Engineer: The target is the phage tail assembly chaperone protein, TAC, from Thermoactinomycetaceae.

Target sequence: MANKQAGYVSIKLDKQRKFKYTFNALVELEDILGKGFGQMEGNFKMKDLRSIVWAGLIHESPDLTVEEAGDLIDQAESIEAVAKAATEAIEMTVGNKKK

Starting binder sequence: MKELKEILKEVEKEFGDNPDFKGLINLLKALISALESGKIDIQTAILGTLNIVVNAAIRARENKDFDKKIIRKLVKVAFEIIEEKKKQ

Folding the sequences together gives this model.
Amino acid sequence: MANKQAGYVSIKLDKQRKFKYTFNALVELEDILGKGFGQMEGNFKMKDLRSIVWAGLIHESPDLTVEEAGDLIDQAESIEAVAKAATEAIEMTVGNKKK
Amino acid sequence: MKELKEILKEVEKEFGDNPDFKGLINLLKALISALESGKIDIQTAILGTLNIVVNAAIRARENKDFDKKIIRKLVKVAFEIIEEKKKQ
Repeated sequence: MANKQAGYVSIKLDKQRKFKYTFNALVELEDILGKGFGQMEGNFKMKDLRSIVWAGLIHESPDLTVEEAGDLIDQAESIEAVAKAATEAIEMTVGNKKK
Repeated sequence: MKELKEILKEVEKEFGDNPDFKGLINLLKALISALESGKIDIQTAILGTLNIVVNAAIRARENKDFDKKIIRKLVKVAFEIIEEKKKQ
């Protein structure tokens, strides 16, 4: 379940972990995804999911690799649960703090 | 689906000439087309919406003219797609 007041979304992978997208994580994610966007018009890939999950976990696991994030996705209950948690956490980055 | 088309129209209207938004616009077009085909698998639909949400969040951080309500609409659509498949 999301914990919007604490700024993260809990997700069960190998254990309970917290998705949180810091500005630095979004900058790194933009670099990774931006390099693929021009060549990927309409092509949605699992490597993108791996990168997105990685970016959401590095706030508390800074040594995590993108490959290890992929292994963590394999341990989730479902890809749908992972995507929902990531979506909620990403929504928090655009914030409702100061309209 | 209708919400995605409205979002695409809104983004194209304001940012269609901005090369920074070409990626987001193309992703929106691709997802809409795939959903209209009726042949998209659920994982592709989920990945497409997540990619679009991420791209939109990045655009909102980098361009203050980008309306944050667009991201909330995209998240709502993403949740609807995910929840529909989660029940299966």

Analyst: Every structure here is predicted, and every binding outcome is calculated from those models rather than measured.

Engineer: The first design makes L47E, L50A and R59Y in the binder's third helix. L47 touches the target's M46 and L49, L50 meets I52, A83 and A86, and R59 forms a salt bridge with E30. What happens?

Analyst: The calculation strongly disfavors it and finds no reliable binding arrangement. Putting charge against hydrophobic residues, shrinking a leucine and removing a salt bridge could each contribute.

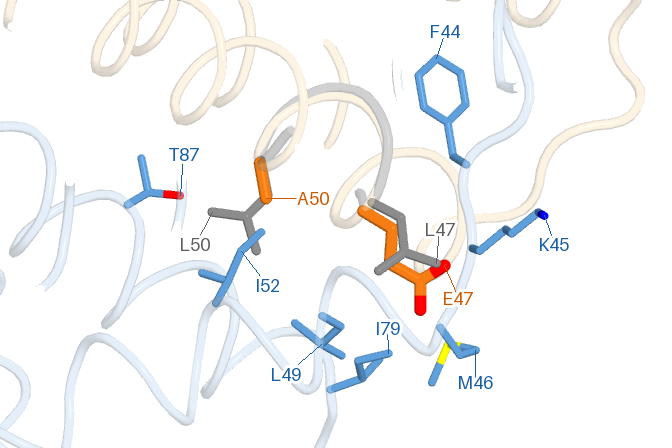
Binder mutations L47E and L50A, overlaid on the earlier pose near target M46, L49 and I52, with old side chains gray, new ones orange and target residues blue. In every panel, a dashed line is a polar contact in that particular model; some don't hold up in repeat predictions, and the text doesn't count them.

Engineer: Back on the starting baseline, what about V54Y, N55F and V75Y? V54 contacts the target's L29 and I52, N55 contacts F37, and V75, in the fourth helix, contacts T87 and E91.

Analyst: A large predicted loss, with no dependable placement for the binder. The added rings may crowd the interface, but none can be singled out.

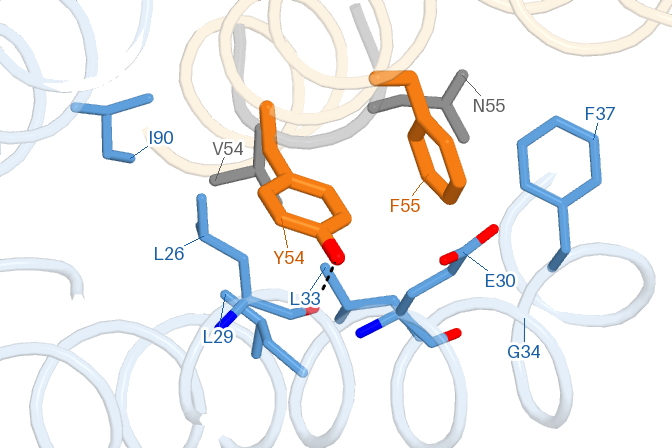
V54Y and N55F near target L29, L33 and F37.

Engineer: And I46A, L47V and I71T? Binder I46 rests against target E80, L47 against M46 and L49, and I71 against V94.

Analyst: Predicted binding is essentially unchanged. The smaller residues keep those partners, V47 adds F44, and binder I42 now reaches E80, which may offset the lost bulk.

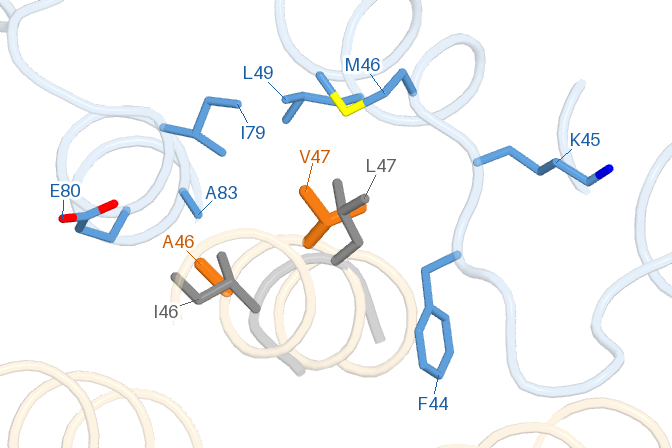
L47V and I46A near target M46, L49 and E80.

Engineer: What about I71F alone, at the fourth-helix position touching target V94?

Analyst: It is predicted to bind more tightly and becomes the baseline. F71 spans V94 and E91, and binder A60 and R61 also meet V94, though N55 leaves F37 and V75 leaves T87. The broad ring probably covers this patch more fully.

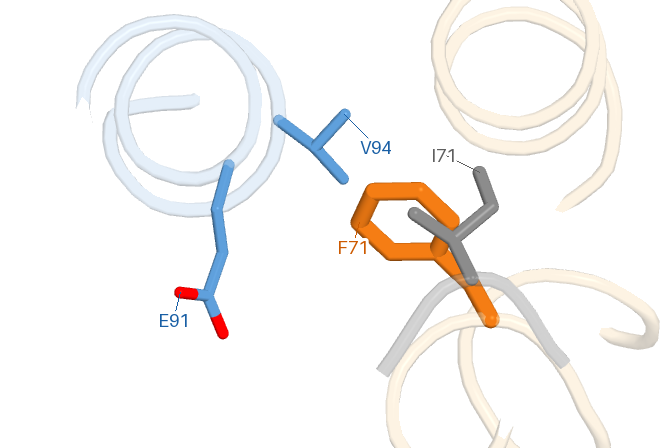
I71F beside target E91 and V94.

Engineer: With F71 in place, how does L27R fare? That second-helix leucine lies against target F44.

Analyst: The prediction hardly moves, so L27 stays. Arginine contacts F37 instead, as does binder N51. Its long carbon stem may stand in for leucine beside an aromatic ring.

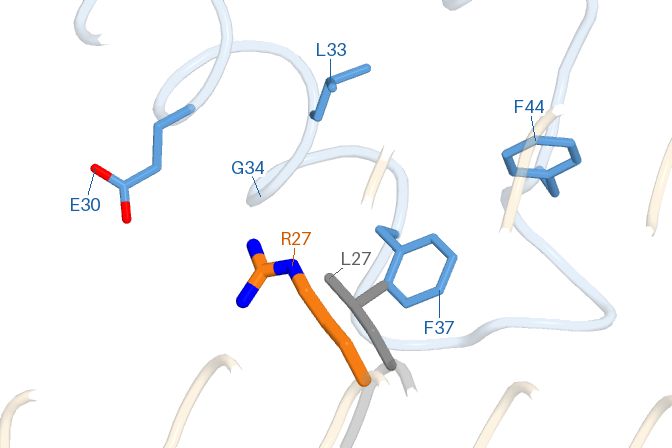
L27R near target F37 and F44.

Engineer: Take I46Q, V53P and F79M together. I46 touches the target's I79 and E80, V53 touches T87 and I90, and F79 lies along K84, T87 and E88.

Analyst: This design is disfavored by the calculation. P53 and M79 keep their partners, but Q46 only grazes E80, and binder L27 and N51 lose F44. Poorer packing or proline disturbing the third helix could be responsible.

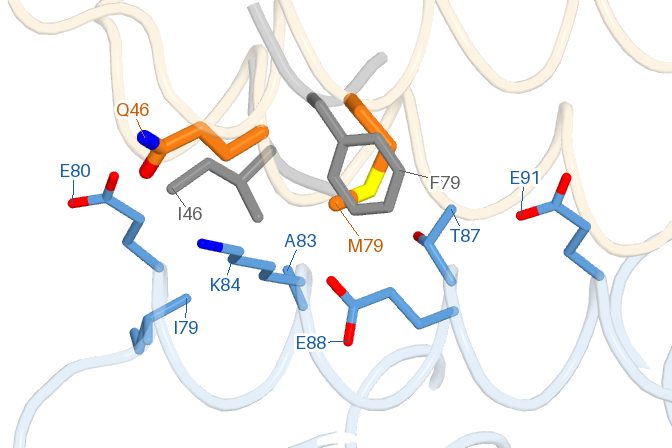
F79M and I46Q near target I79, E80, K84 and T87.

Engineer: What of T44W, L47W and R61L? T44 meets target F44, and L47 meets F44, K45, M46 and L49. R61 touches F23 and V94 and hydrogen-bonds to T93's backbone.

Analyst: No clear predicted change. W47 keeps only L49, while W44 covers F44, K45 and M46, perhaps compensating. L61 loses the hydrogen bond and adds K97, and binder A60 leaves V94. The baseline stands.

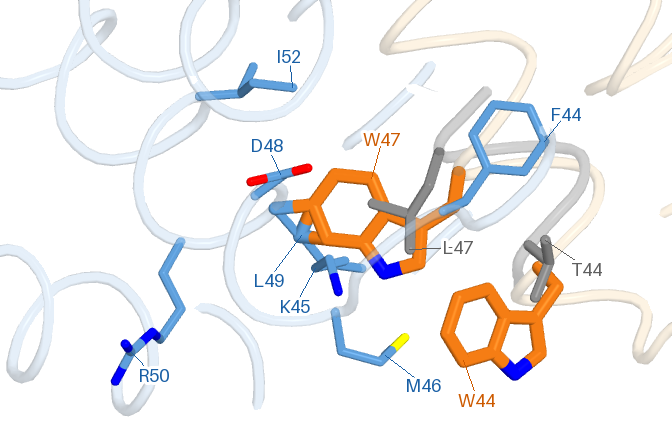
L47W and T44W near target F44, K45, M46 and L49.

Engineer: And R61Y alone, replacing that arginine at the target's F23, T93 and V94?

Analyst: It comes out level in the calculation. Y61 contacts F23, T93 and K97, with a backbone hydrogen bond to K97. Since leucine is also tolerated, the arginine's charge seems dispensable.

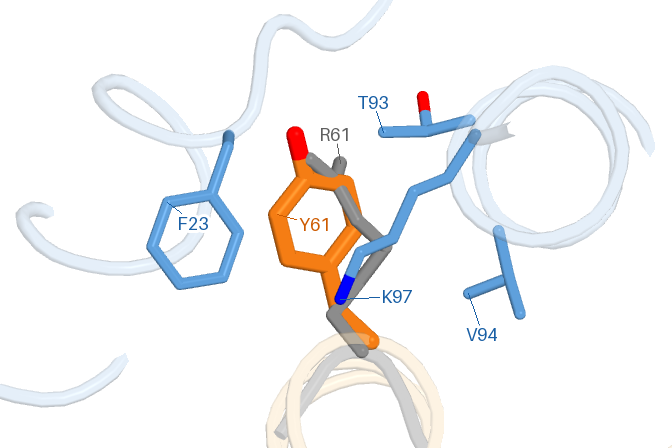
R61Y among target F23, T93, V94 and K97.

Engineer: V54 now sits against the target's L29 and L33. What does V54I do?

Analyst: Predicted binding stays about the same. Isoleucine keeps L29 and swaps L33 for I52 and I90. This hydrophobic site apparently accepts an extra carbon without rewarding it.

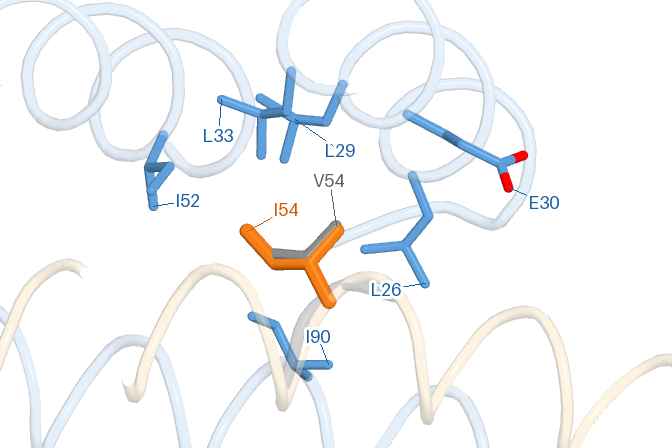
V54I among target L29, L33, I52 and I90.

Engineer: How about Q43V, where the binder's glutamine leans on target I79?

Analyst: Neither a predicted gain nor a loss. Valine merely brushes M46 and I79. Elsewhere, binder N55 picks up F37, K68 picks up V94 and N51 loses F44. Position 43 probably contributes little.

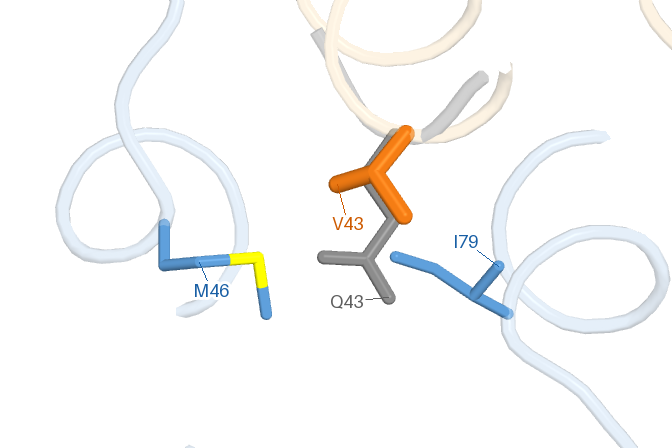
Q43V near target M46 and I79.

Engineer: Binder N51 touches target F44 and hydrogen-bonds to D48. What about N51Q?

Analyst: The calculation rates it much like the baseline. The longer amide contacts L33 instead of F44 but keeps the bond to D48, which may explain the tolerance.

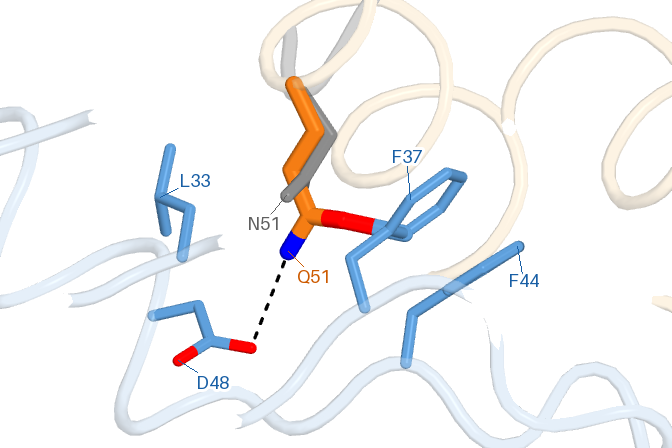
N51Q near target L33, F44 and D48.

Engineer: And N55Y, where the binder's asparagine only skims target E30?

Analyst: It makes little predicted difference. Tyrosine lies against E30 and L33 and hydrogen-bonds to the backbone of E30 and G34, while binder R61 loses V94. The contacts don't explain why no gain follows. N55 stays.

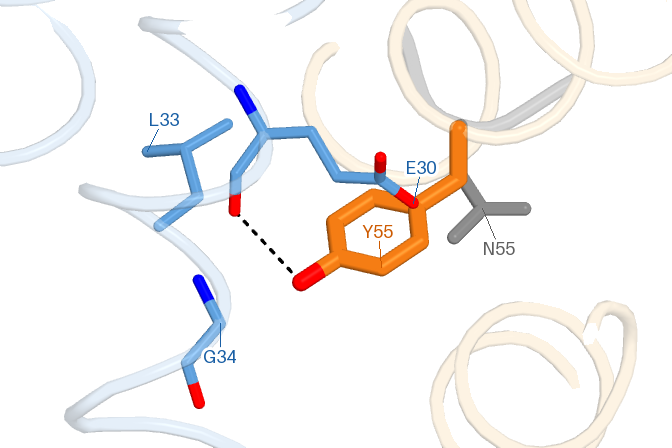
N55Y beside target E30, L33 and G34.

Engineer: Consider I46L, L47I and A57S in the third helix. I46 contacts the target's I79 and E80, L47 contacts F44, K45, M46 and L49, and A57 lightly touches L26, I90 and V94.

Analyst: The calculation favors this design, and all three mutations enter the baseline. L46 adds A83, I47 adds D48, and S57 also grazes T93, though binder R61 loses V94 and E83 loses its salt bridge with K84. A closer fit may help, but the credit belongs to the set.

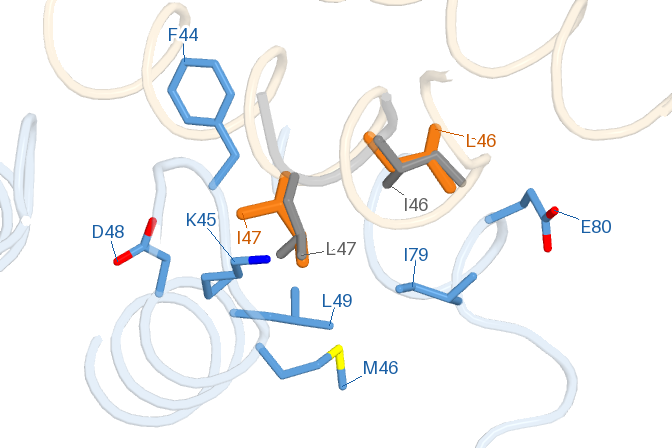
L47I and I46L near target M46, D48, I79 and E80.

Engineer: From there, what does F71V do to the binder's ring against target E91 and V94?

Analyst: It is predicted to bind more weakly, so F71 stays. Valine keeps only V94, and farther away binder L46 loses I79 and E80. Like isoleucine and threonine, it falls short of E91, suggesting that the ring's reach matters.

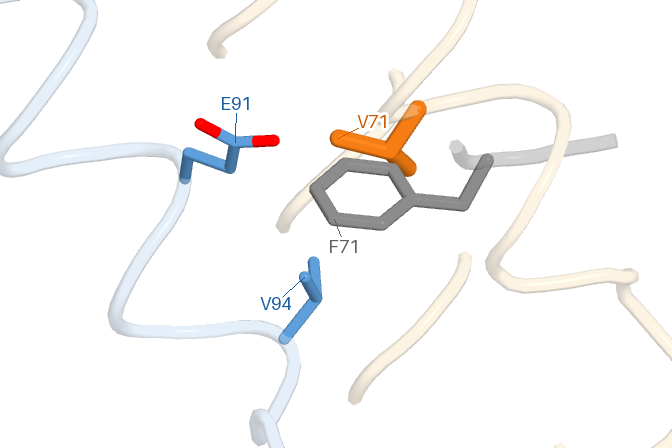
F71V beside target E91 and V94.

Engineer: What about V54P, at the valine touching the target's L29 and L33?

Analyst: A predicted loss. Proline keeps L29 and trades L33 for I90, while binder L27 loses F37 and F44, and A30 loses F44. Lacking a backbone NH, proline probably distorts the helix and shifts its neighbor. The valine remains.

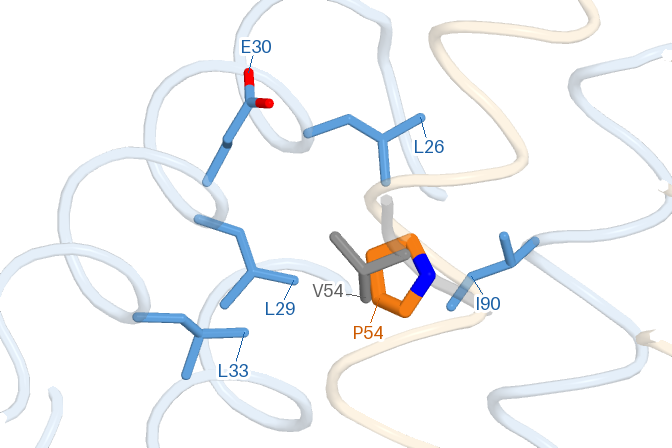
V54P near target L29, L33 and I90.

Engineer: Binder L46 touches the target's I79, E80 and A83. What if L46I reverses that mutation?

Analyst: The prediction is about even, and L46 stays. Isoleucine loses A83, while binder R61 regains V94. So leucine here is unlikely to explain the earlier gain by itself.

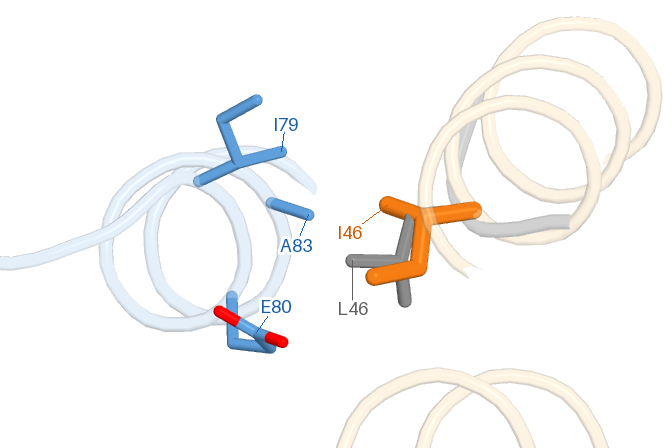
L46I near target I79, E80 and A83.

Engineer: And E62D, K64F and I82V? E62 and K64 have no consistent target partner, while I82, in the fourth helix, meets the target's A83 and K84.

Analyst: The calculation disfavors the combination. D62 and F64 still lack steady partners, and V82 keeps only K84. Binder F71 and R72 lose E91 and K86 loses E80, although D67 gains a salt bridge with K97. The fourth helix may sit less snugly, but no single mutation can be blamed.

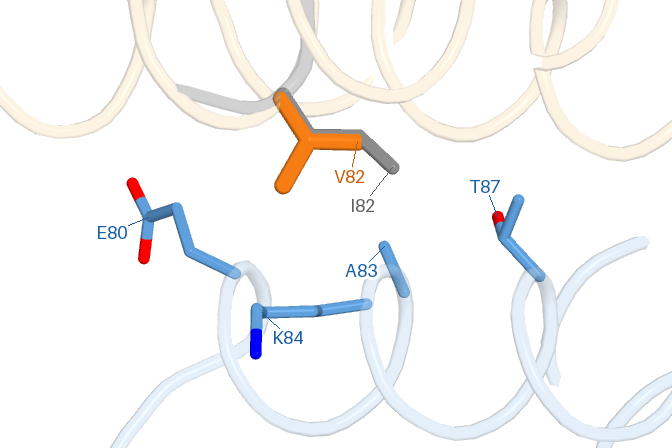
I82V near target A83 and K84.

Engineer: Which design comes out best overall?

Analyst: The one carrying I46L, L47I, A57S and I71F. It is predicted to bind far more tightly than the start, with a confidently modelled interface.

Final binder sequence: MKELKEILKEVEKEFGDNPDFKGLINLLKALISALESGKIDIQTALIGTLNIVVNASIRARENKDFDKKIFRKLVKVAFEIIEEKKKQ

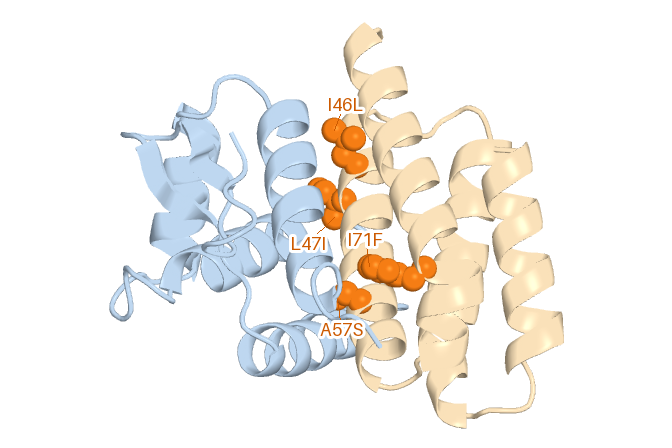
The final complex, with the target pale blue, the binder pale orange and side chains that differ from the start as orange spheres.

Engineer: So what does this target want from a binder?

Analyst: The predictions favor a largely hydrophobic face on an unbroken third helix. That means aliphatic residues at binder 46 against target I79 and A83, at 47 against M46 and L49, at 50 against I52, at 53 against I90, and at 54 against L29. Binder L27 and A30 cover the target's F37 and F44 loop.

On the fourth helix, the clearest preference is phenylalanine at 71, spanning target E91 and V94, while F79 and I82 lie against K84. Binder N51 hydrogen-bonds to D48, and R59 and R72 pair with E30 and E91, though those bonds' value is not isolated. Binder positions 27, 43, 55 and 61 tolerate quite different side chains.

The predictions argue against proline at 54 and against shrinking 71 to valine. Charge at 47, alanine at 50, proline at 53, valine at 82 and rings at 54, 59 or 75 also warrant caution, though each appears only alongside other mutations.